The target was large ribosomal subunit protein eL30 from Thermoproteota.

Target sequence: MSLPPLEVVLRHVMRTGRVIIGSRKTLKYVKLGKVKVVVAASNLPANLKSDLEYYAKLSGVPIIIFPGTNYDLGTAIGKPFSVAMMGIIDPGQVPLELLIAYASKR

Starting minibinder sequence: SAERWERIIERVKEILEEMGESEDEDELLKELMELFRENGIPVDESSNDFLKMFIEEIKKQMKQQ

The two are predicted to dock like this:
Amino acid sequence: MSLPPLEVVLRHVMRTGRVIIGSRKTLKYVKLGKVKVVVAASNLPANLKSDLEYYAKLSGVPIIIFPGTNYDLGTAIGKPFSVAMMGIIDPGQVPLELLIAYASKR
Amino acid sequence: SAERWERIIERVKEILEEMGESEDEDELLKELMELFRENGIPVDESSNDFLKMFIEEIKKQMKQQ
Repeated sequence: MSLPPLEVVLRHVMRTGRVIIGSRKTLKYVKLGKVKVVVAASNLPANLKSDLEYYAKLSGVPIIIFPGTNYDLGTAIGKPFSVAMMGIIDPGQVPLELLIAYASKR
Repeated sequence: SAERWERIIERVKEILEEMGESEDEDELLKELMELFRENGIPVDESSNDFLKMFIEEIKKQMKQQ
């Protein structure tokens, strides 16, 4: 008995919502208070992870650690490039409460 | 919380078992919307594609057991 696979949920967010992609852009928008949830690859470089944890904590933004590399995350959201970090601006049809459940897992 | 989602998923499985082979999708979506709302999760008819995805993933889990 488990939540849907995160990949499936994220693809639904991509279809129905609005996201930003890229570590610098995501951190900028976190600082501006525009991000509802951050998704980061498991291999996020340590310096970026420290920045993310710091600014997300200040802004009250949950962090989901995707169970895969930046290549796996890019593939999961249907992009032809790797994605180390992304920000969900609008989860679309996916309830925010569901996304938060993936963040509290870790 | 994880406990809330565990309860929701278990209830979805019960609903799917109760409806059996009828597979009336409109009734199932209505039941799921009520369930989500009772648990404080805002959904409406614009959520139908998400709810269908949720159902399919739970059905997959039920077949694997």

All structures and binding effects described here were predicted by computation, and none was measured.

## Round 1

The binder received valine in place of Asp49, aspartate in place of Phe50, glycine in place of Phe54 and glutamine in place of Glu57, all in helix 3. Phe50 had packed against target Gln93, Val94, Pro95 and Leu98, with a backbone hydrogen bond to Gln93. Phe54 had rested on target Pro4, Glu57 on Pro4, Pro5 and Val8, and Asp49 had grazed His12 and Gln93.

Predicted binding worsened greatly, and no reliable pose emerged. Removing both aromatic rings probably stripped away nonpolar packing.

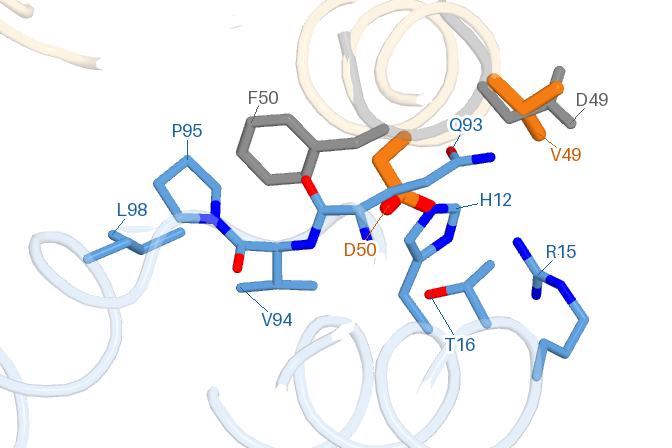
Asp50 and Val49 overlaid on the earlier pose near target His12, Gln93 and Leu98, with old side chains gray, new ones orange and target residues blue. Here and below, any dashes link polar atoms that lie close in one sampled model; the text goes by what most predictions agree on, which may be fewer bonds.

## Round 2

Tryptophan was put in place of both Glu10, which had brushed target Met1, and Phe50, which had covered target Gln93 to Pro95 and Leu98.

Predicted affinity diminished versus the running best, and the binder's placement became uncertain. The larger ring may have fitted poorly at position 50, although neither replacement was tested alone.

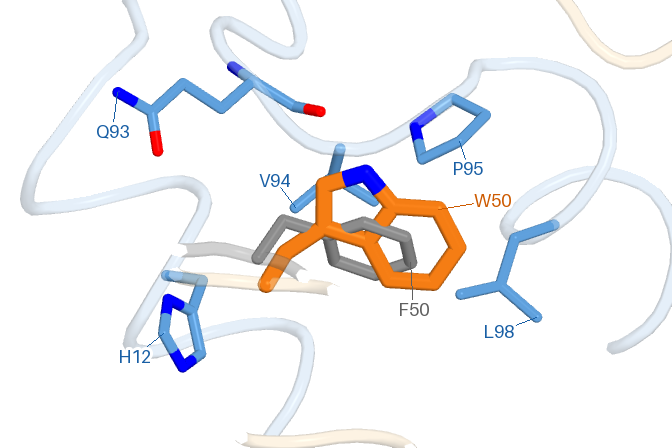
Tryptophan in place of Phe50, with target His12, Val94, Pro95 and Leu98.

## Round 3

This variant carried methionine in place of Glu6, asparagine in place of Ile41, leucine in place of Met53 and tyrosine in place of Phe54. Glu6 had made no stable contact, while the others had packed on target Pro95, Val8 and Pro4, respectively.

The combination severely impaired modelled binding and left no dependable pose. Polar groups at positions 41 and 54 may have been poor partners for proline rings.

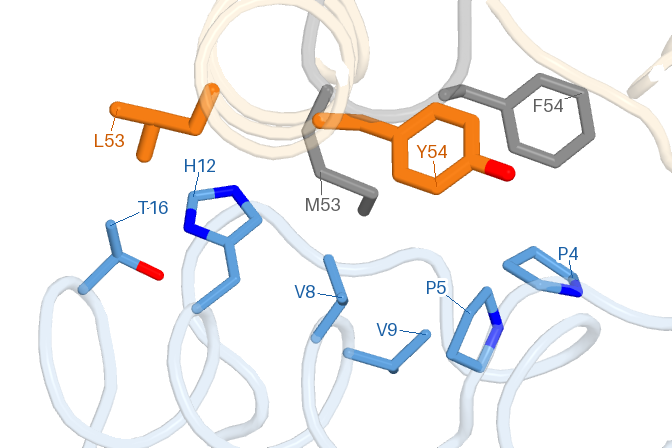
Leucine in place of Met53 and tyrosine in place of Phe54, near target Pro4, Pro5 and Val8.

## Round 4

Valine was introduced in place of Phe50, the ring lying against target Val94, Pro95 and Leu98, and glutamate in place of Gln65, which had no lasting target contact.

The variant was expected to fall far short of the running best, and it could not be placed reliably. Valine was probably too short to span the same surface, and its branched side chain is also less suited to a helix.

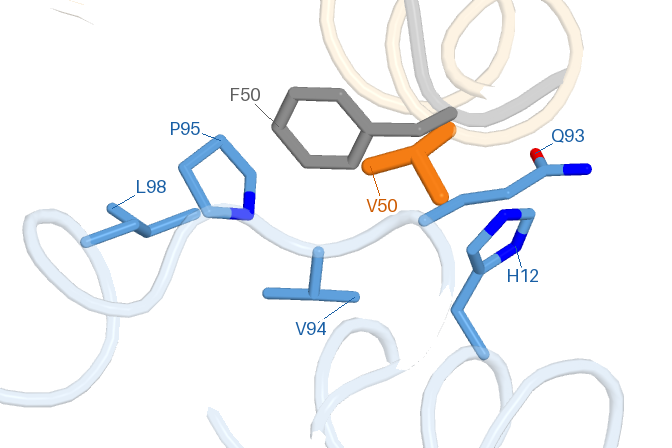
Valine in place of Phe50, overlaid on the earlier pose beside target Val94, Pro95 and Leu98.

## Round 5

The only replacement was leucine in place of Glu6, a helix 1 residue with no stable target contact.

The variant was predicted to bind about as well as the running best and was not retained. Leu6 grazed target Met1 and Ser2, binder Ile58 gained packing on Met1, and binder Ile9 lost it on Ser2. These peripheral changes apparently amounted to little.

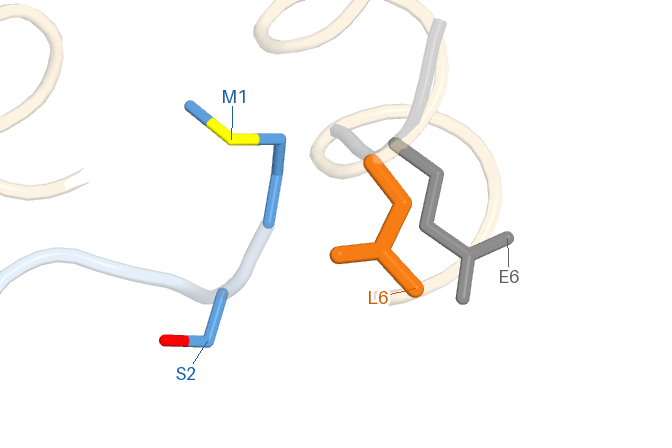
Leucine in place of Glu6, with target Met1 and Ser2.

## Round 6

In the loop before helix 3, the binder received arginine in place of Ile41 and alanine in place of Ser47. Ile41 had packed on target Pro95, and Ser47 had lightly touched target Gln93.

Computed binding worsened sharply, with no credible pose. As in round 3, a polar residue at position 41 may have removed useful hydrophobic cover from Pro95.

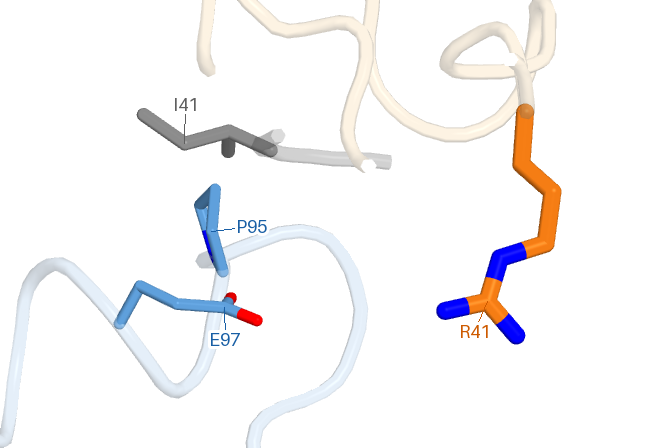
Arginine in place of Ile41, overlaid on the earlier pose near target Pro95 and Glu97.

## Round 7

This round combined aspartate in place of both Glu6 and Glu10, histidine in place of Val43 and valine in place of Phe50. Glu6 had lacked a steady partner, Glu10 and Val43 had grazed target Met1 and Pro95, respectively, and Phe50 had packed on the target's Gln93 to Leu98 region.

Predicted affinity fell far below that of the running best, and the pose was unresolved. Valine at position 50, shared with round 4, was the likeliest cause.

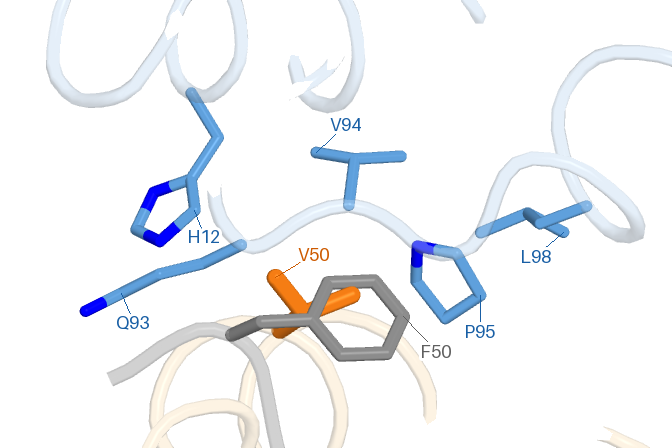
Valine in place of Phe50, with target His12, Gln93, Val94, Pro95 and Leu98.

## Round 8

The replacements were glutamate in place of Ser46, whose backbone had hydrogen-bonded to target Gln93, and arginine in place of Glu57, which had lain across target Pro4, Pro5 and Val8.

The pair greatly impaired predicted binding, and no trustworthy complex was obtained. Losing serine may have reshaped the loop, or arginine may have fitted the prolines poorly.

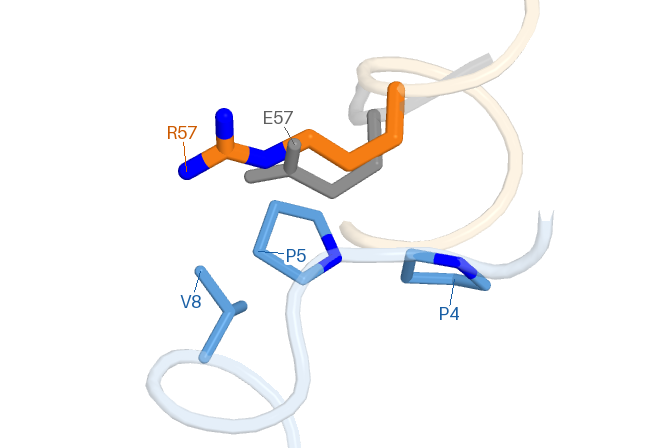
Arginine in place of Glu57, with target Pro4, Pro5 and Val8.

## Round 9

The same positions received glutamine in place of Ser46, the backbone partner of target Gln93, and leucine in place of Glu57, the neighbour of target Pro4, Pro5 and Val8.

This variant was expected to trail the running best by a wide margin, again without a settled pose. Both new residues were neutral, so charge reversal could not explain both this result and that of round 8.

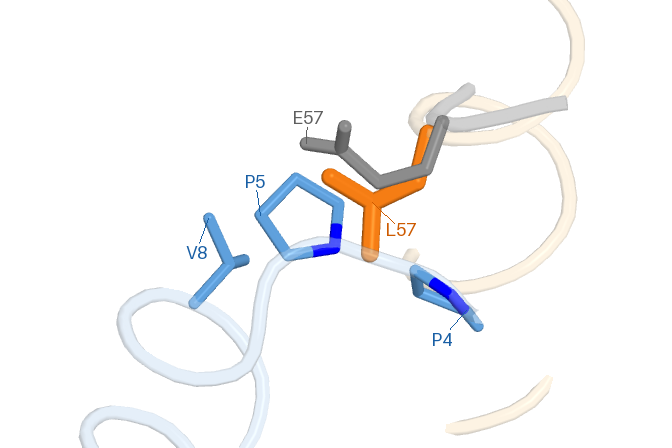
Leucine in place of Glu57, with target Pro4, Pro5 and Val8.

## Round 10

Lysine was put in place of Arg4, which had made marginal contact with target Glu97 from helix 1.

Modelled binding was about the same, and the running best was unchanged. Lys4 had no steady partner, suggesting that little had depended on the original contact.

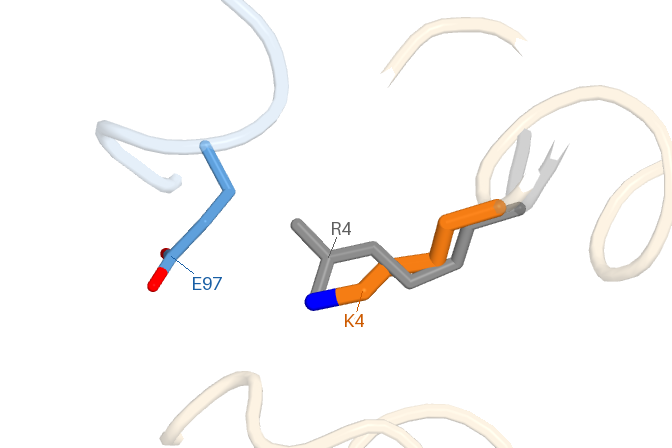
Lysine in place of Arg4, with target Glu97.

## Round 11

The binder received lysine in place of Arg4, asparagine in place of Glu10, proline in place of Glu21 and glutamine in place of Ser47. Arg4, Glu10 and Ser47 had only skimmed target Glu97, Met1 and Gln93, respectively, and Glu21 lay in a loop without stable target contact.

Predicted binding improved greatly, and this variant became the running best. Lys4 formed a salt bridge with target Glu97, Asn10 packed on target Met1, and Pro21 remained out of contact. Gln47 packed on target Gln93 and hydrogen-bonded to its backbone, plausibly helped by its longer reach. The backbone of binder Asp49 also bonded to Gln93, while binder Ile9 lost contact with target Ser2. No single replacement could be credited, and Lys4 alone had been neutral.

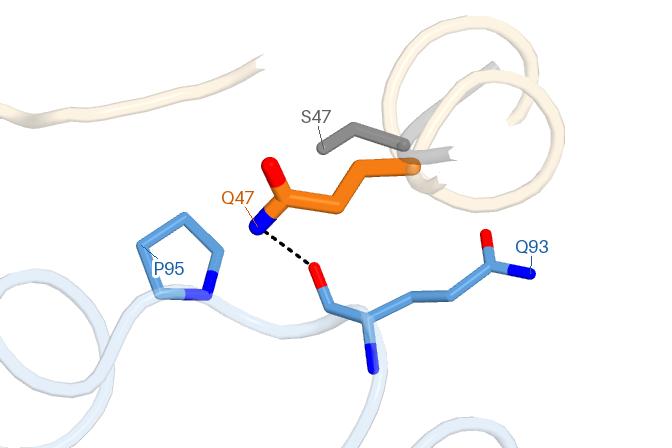
Glutamine in place of Ser47, with target Gln93 and Pro95.

## Round 12

The new running best received lysine in place of Val43, histidine in place of Asn48, isoleucine in place of Asp49 and leucine in place of Glu57. Val43 and Asn48 had brushed target Pro95 and Gln93, respectively. The Asp49 backbone had bonded to target Gln93, and Glu57 had packed on target Pro4, Pro5 and Val8.

Computed affinity diminished drastically, and the binding mode was uncertain. Leu57, shared with round 9, may have contributed, as may a branched residue at position 49, also present in round 1.

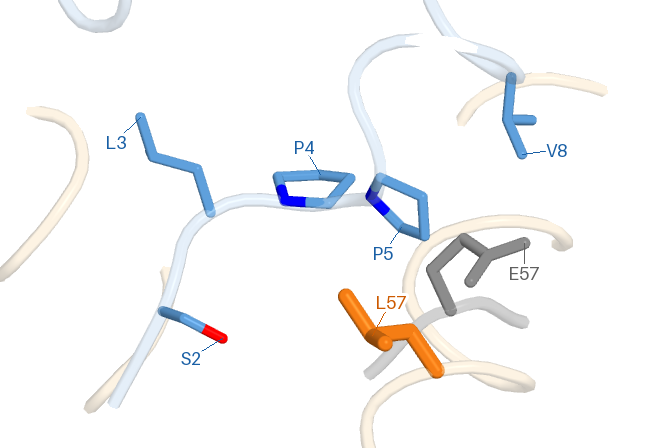
Leucine in place of Glu57, with target Ser2, Leu3, Pro4, Pro5 and Val8.

## Round 13

The loop received tyrosine in place of Val43, which had grazed target Pro95, and glycine in place of Ser46, whose backbone had bonded to target Gln93.

These replacements strongly impaired predicted binding. Tyr43 found no stable partner, and Gly46 lost the hydrogen bond, only brushing Gln93. Binder Ile41 lost packing on target Glu97, although binder Gln61 gained it on target Met1. Glycine's flexibility may have loosened the loop, consistent with a shaping role for serine.

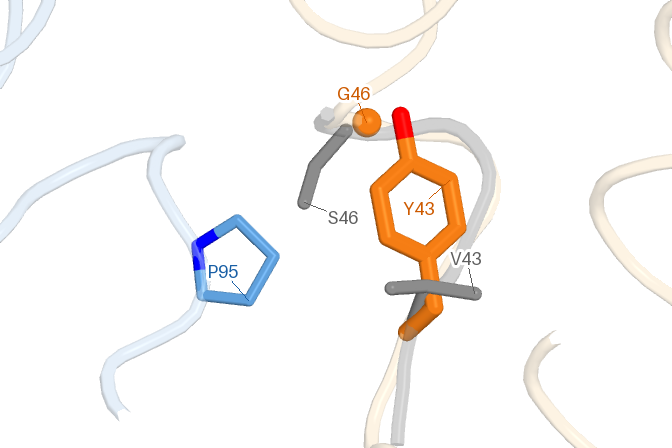
Glycine in place of Ser46 and tyrosine in place of Val43, near target Pro95.

## Round 14

Glycine was introduced in place of Asp49, near the start of helix 3, where the backbone had hydrogen-bonded to target Gln93.

The variant was expected to surpass the running best and was carried forward. Gly49 kept that bond, and the backbone of binder Phe50 gained one to target His12, while binder Met53 lost its packing on His12. Removing the side chain may have given the histidine room to approach the backbone.

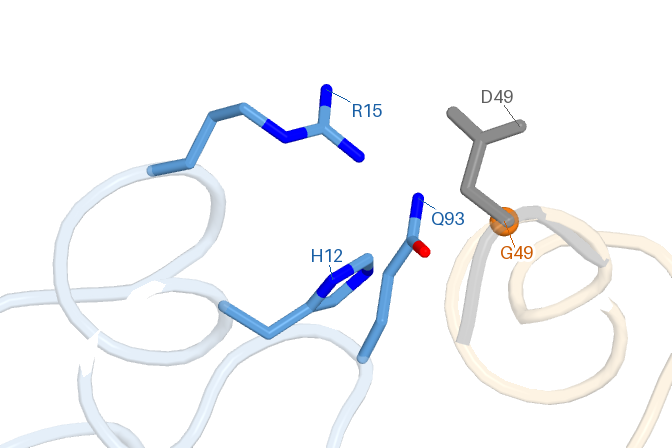
Glycine in place of Asp49, with target His12, Arg15 and Gln93.

## Round 15

This variant carried threonine in place of Val43, alanine in place of Gly49, glutamine in place of Glu57 and leucine in place of Gln61. On the target, Val43 had skimmed Pro95, Gly49 had bonded to Gln93, and Glu57 had covered Pro4, Pro5 and Val8. Gln61 had packed on target Ser2 and hydrogen-bonded to its backbone.

The variant was predicted to bind far more weakly. Ala49 and Gln57 preserved the earlier contacts, but Thr43 made no steady one. Leu61 still packed on Ser2 but could not hydrogen-bond through its side chain, which may explain part of the decline.

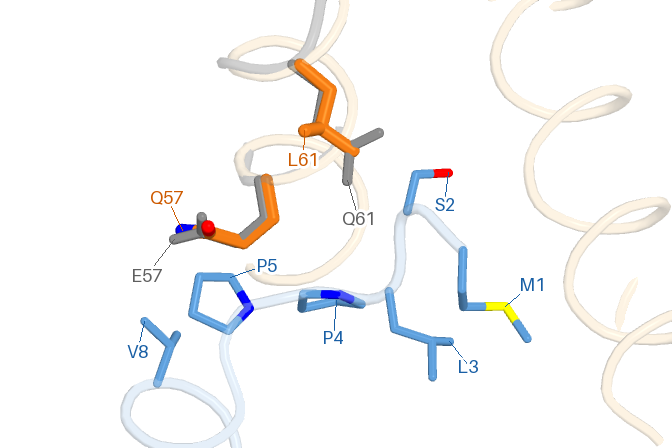
Glutamine in place of Glu57 and leucine in place of Gln61, near target Ser2, Pro4, Pro5 and Val8.

## Round 16

Histidine was put in place of Phe50 and methionine in place of Gln61. Phe50 had packed on target Gln93 to Pro95 and Leu98, with backbone bonds to His12 and Gln93, and Gln61 had bonded to target Ser2.

Modelled binding worsened greatly, leaving no reliable pose. The smaller, polar ring probably suited the hydrophobic patch poorly, and methionine lacked glutamine's hydrogen-bonding amide.

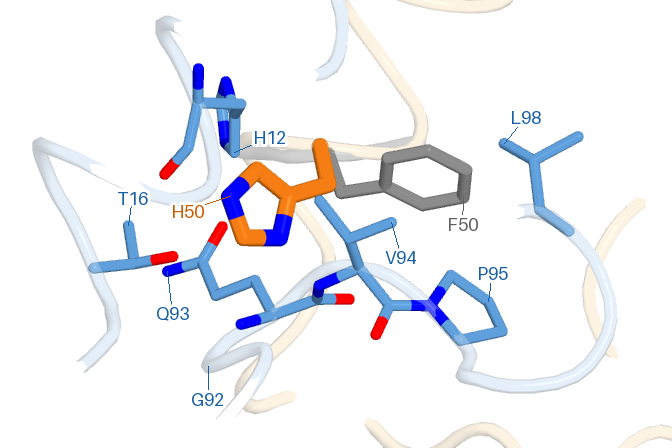
Histidine in place of Phe50, overlaid on the earlier pose near target His12, Val94, Pro95 and Leu98.

## Round 17

The binder received valine in place of Pro42, phenylalanine in place of Ser46, methionine in place of Phe50 and glutamine in place of Met53. On the target, Pro42 had grazed Glu97, Ser46 had bonded to Gln93, Phe50 had occupied the patch around Val94, and Met53 had packed on Val8 and Val9.

Predicted affinity dropped far below that of the running best, and placement was doubtful. Losing Ser46 and Phe50, together with added polarity against the valines, offered several possible causes.

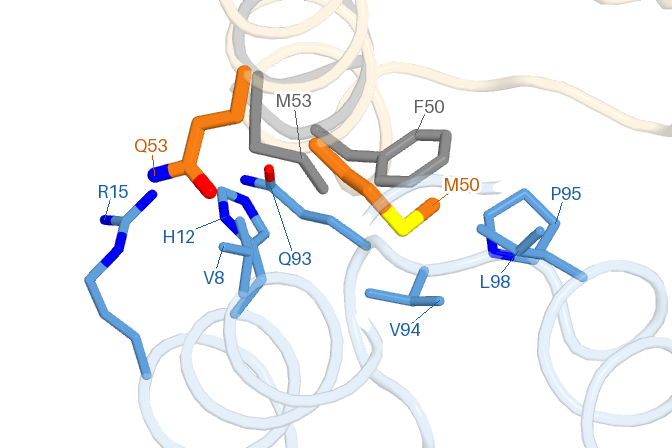
Methionine in place of Phe50 and glutamine in place of Met53, overlaid on the earlier pose near target Val8, Val94 and Leu98.

## Round 18

Arginine was introduced in place of both Glu17 in helix 1 and Glu31 in helix 2, neither of which had made stable target contact.

The pair improved predicted binding and was retained. Neither arginine engaged the target steadily, so the contacts did not explain the gain.

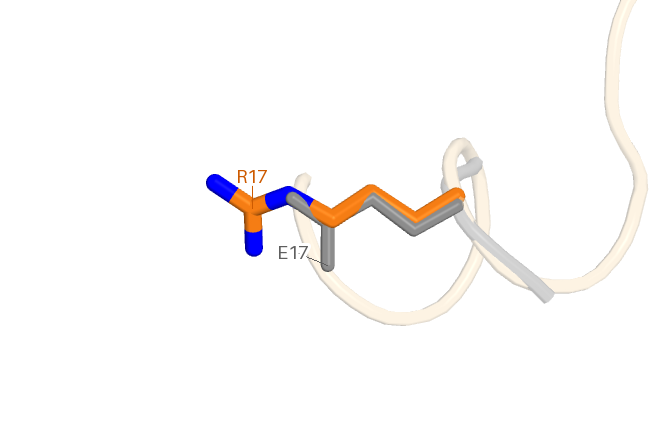
Arginine in place of Glu17, with no target residue close enough to be drawn.

## Final design and target preferences

The best design overall combined the replacements of rounds 11, 14 and 18. It had a confidently modelled interface and was predicted to bind far better than the starting design.

Final sequence: SAEKWERIINRVKEILREMGPSEDEDELLKRLMELFRENGIPVDESQNGFLKMFIEEIKKQMKQQ

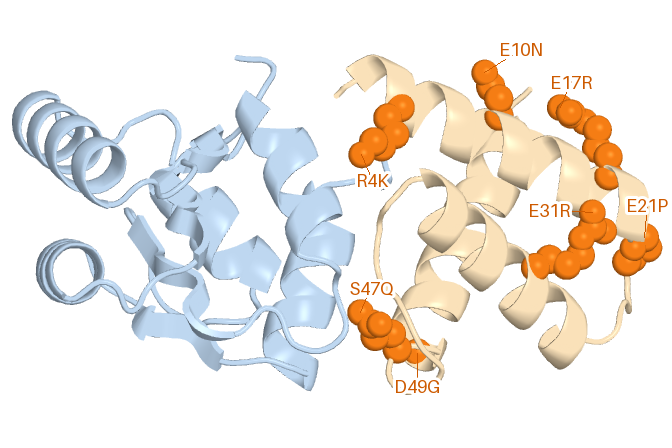
The final complex, with the target pale blue, the binder pale orange and side chains differing from the start shown as orange spheres.

The predictions favored hydrophobic cover of two target segments. On one, binder Phe50 packed against Val94, Pro95 and Leu98, and Ile41 against Pro95 and Glu97. On the other, binder Met53 met Val8 and Val9, Phe54 met Pro4, Ile9 met Leu3, and the long Glu57 side chain lay across Pro4, Pro5 and Val8. Binder Trp5, which was never varied, bridged both segments.

Around this core, the models favored hydrogen bonds to target Gln93 from binder Ser46, Gln47 and Gly49, and a side-chain amide at binder position 61 for target Ser2. Glycine at position 49 was the only replacement shown to help on its own.

The predictions argued against polar residues at binder positions 41 and 53, aliphatic ones at 61, and any of the tested substitutes for Ser46, Phe50, Phe54 or Glu57, although all of these were tried only alongside other replacements.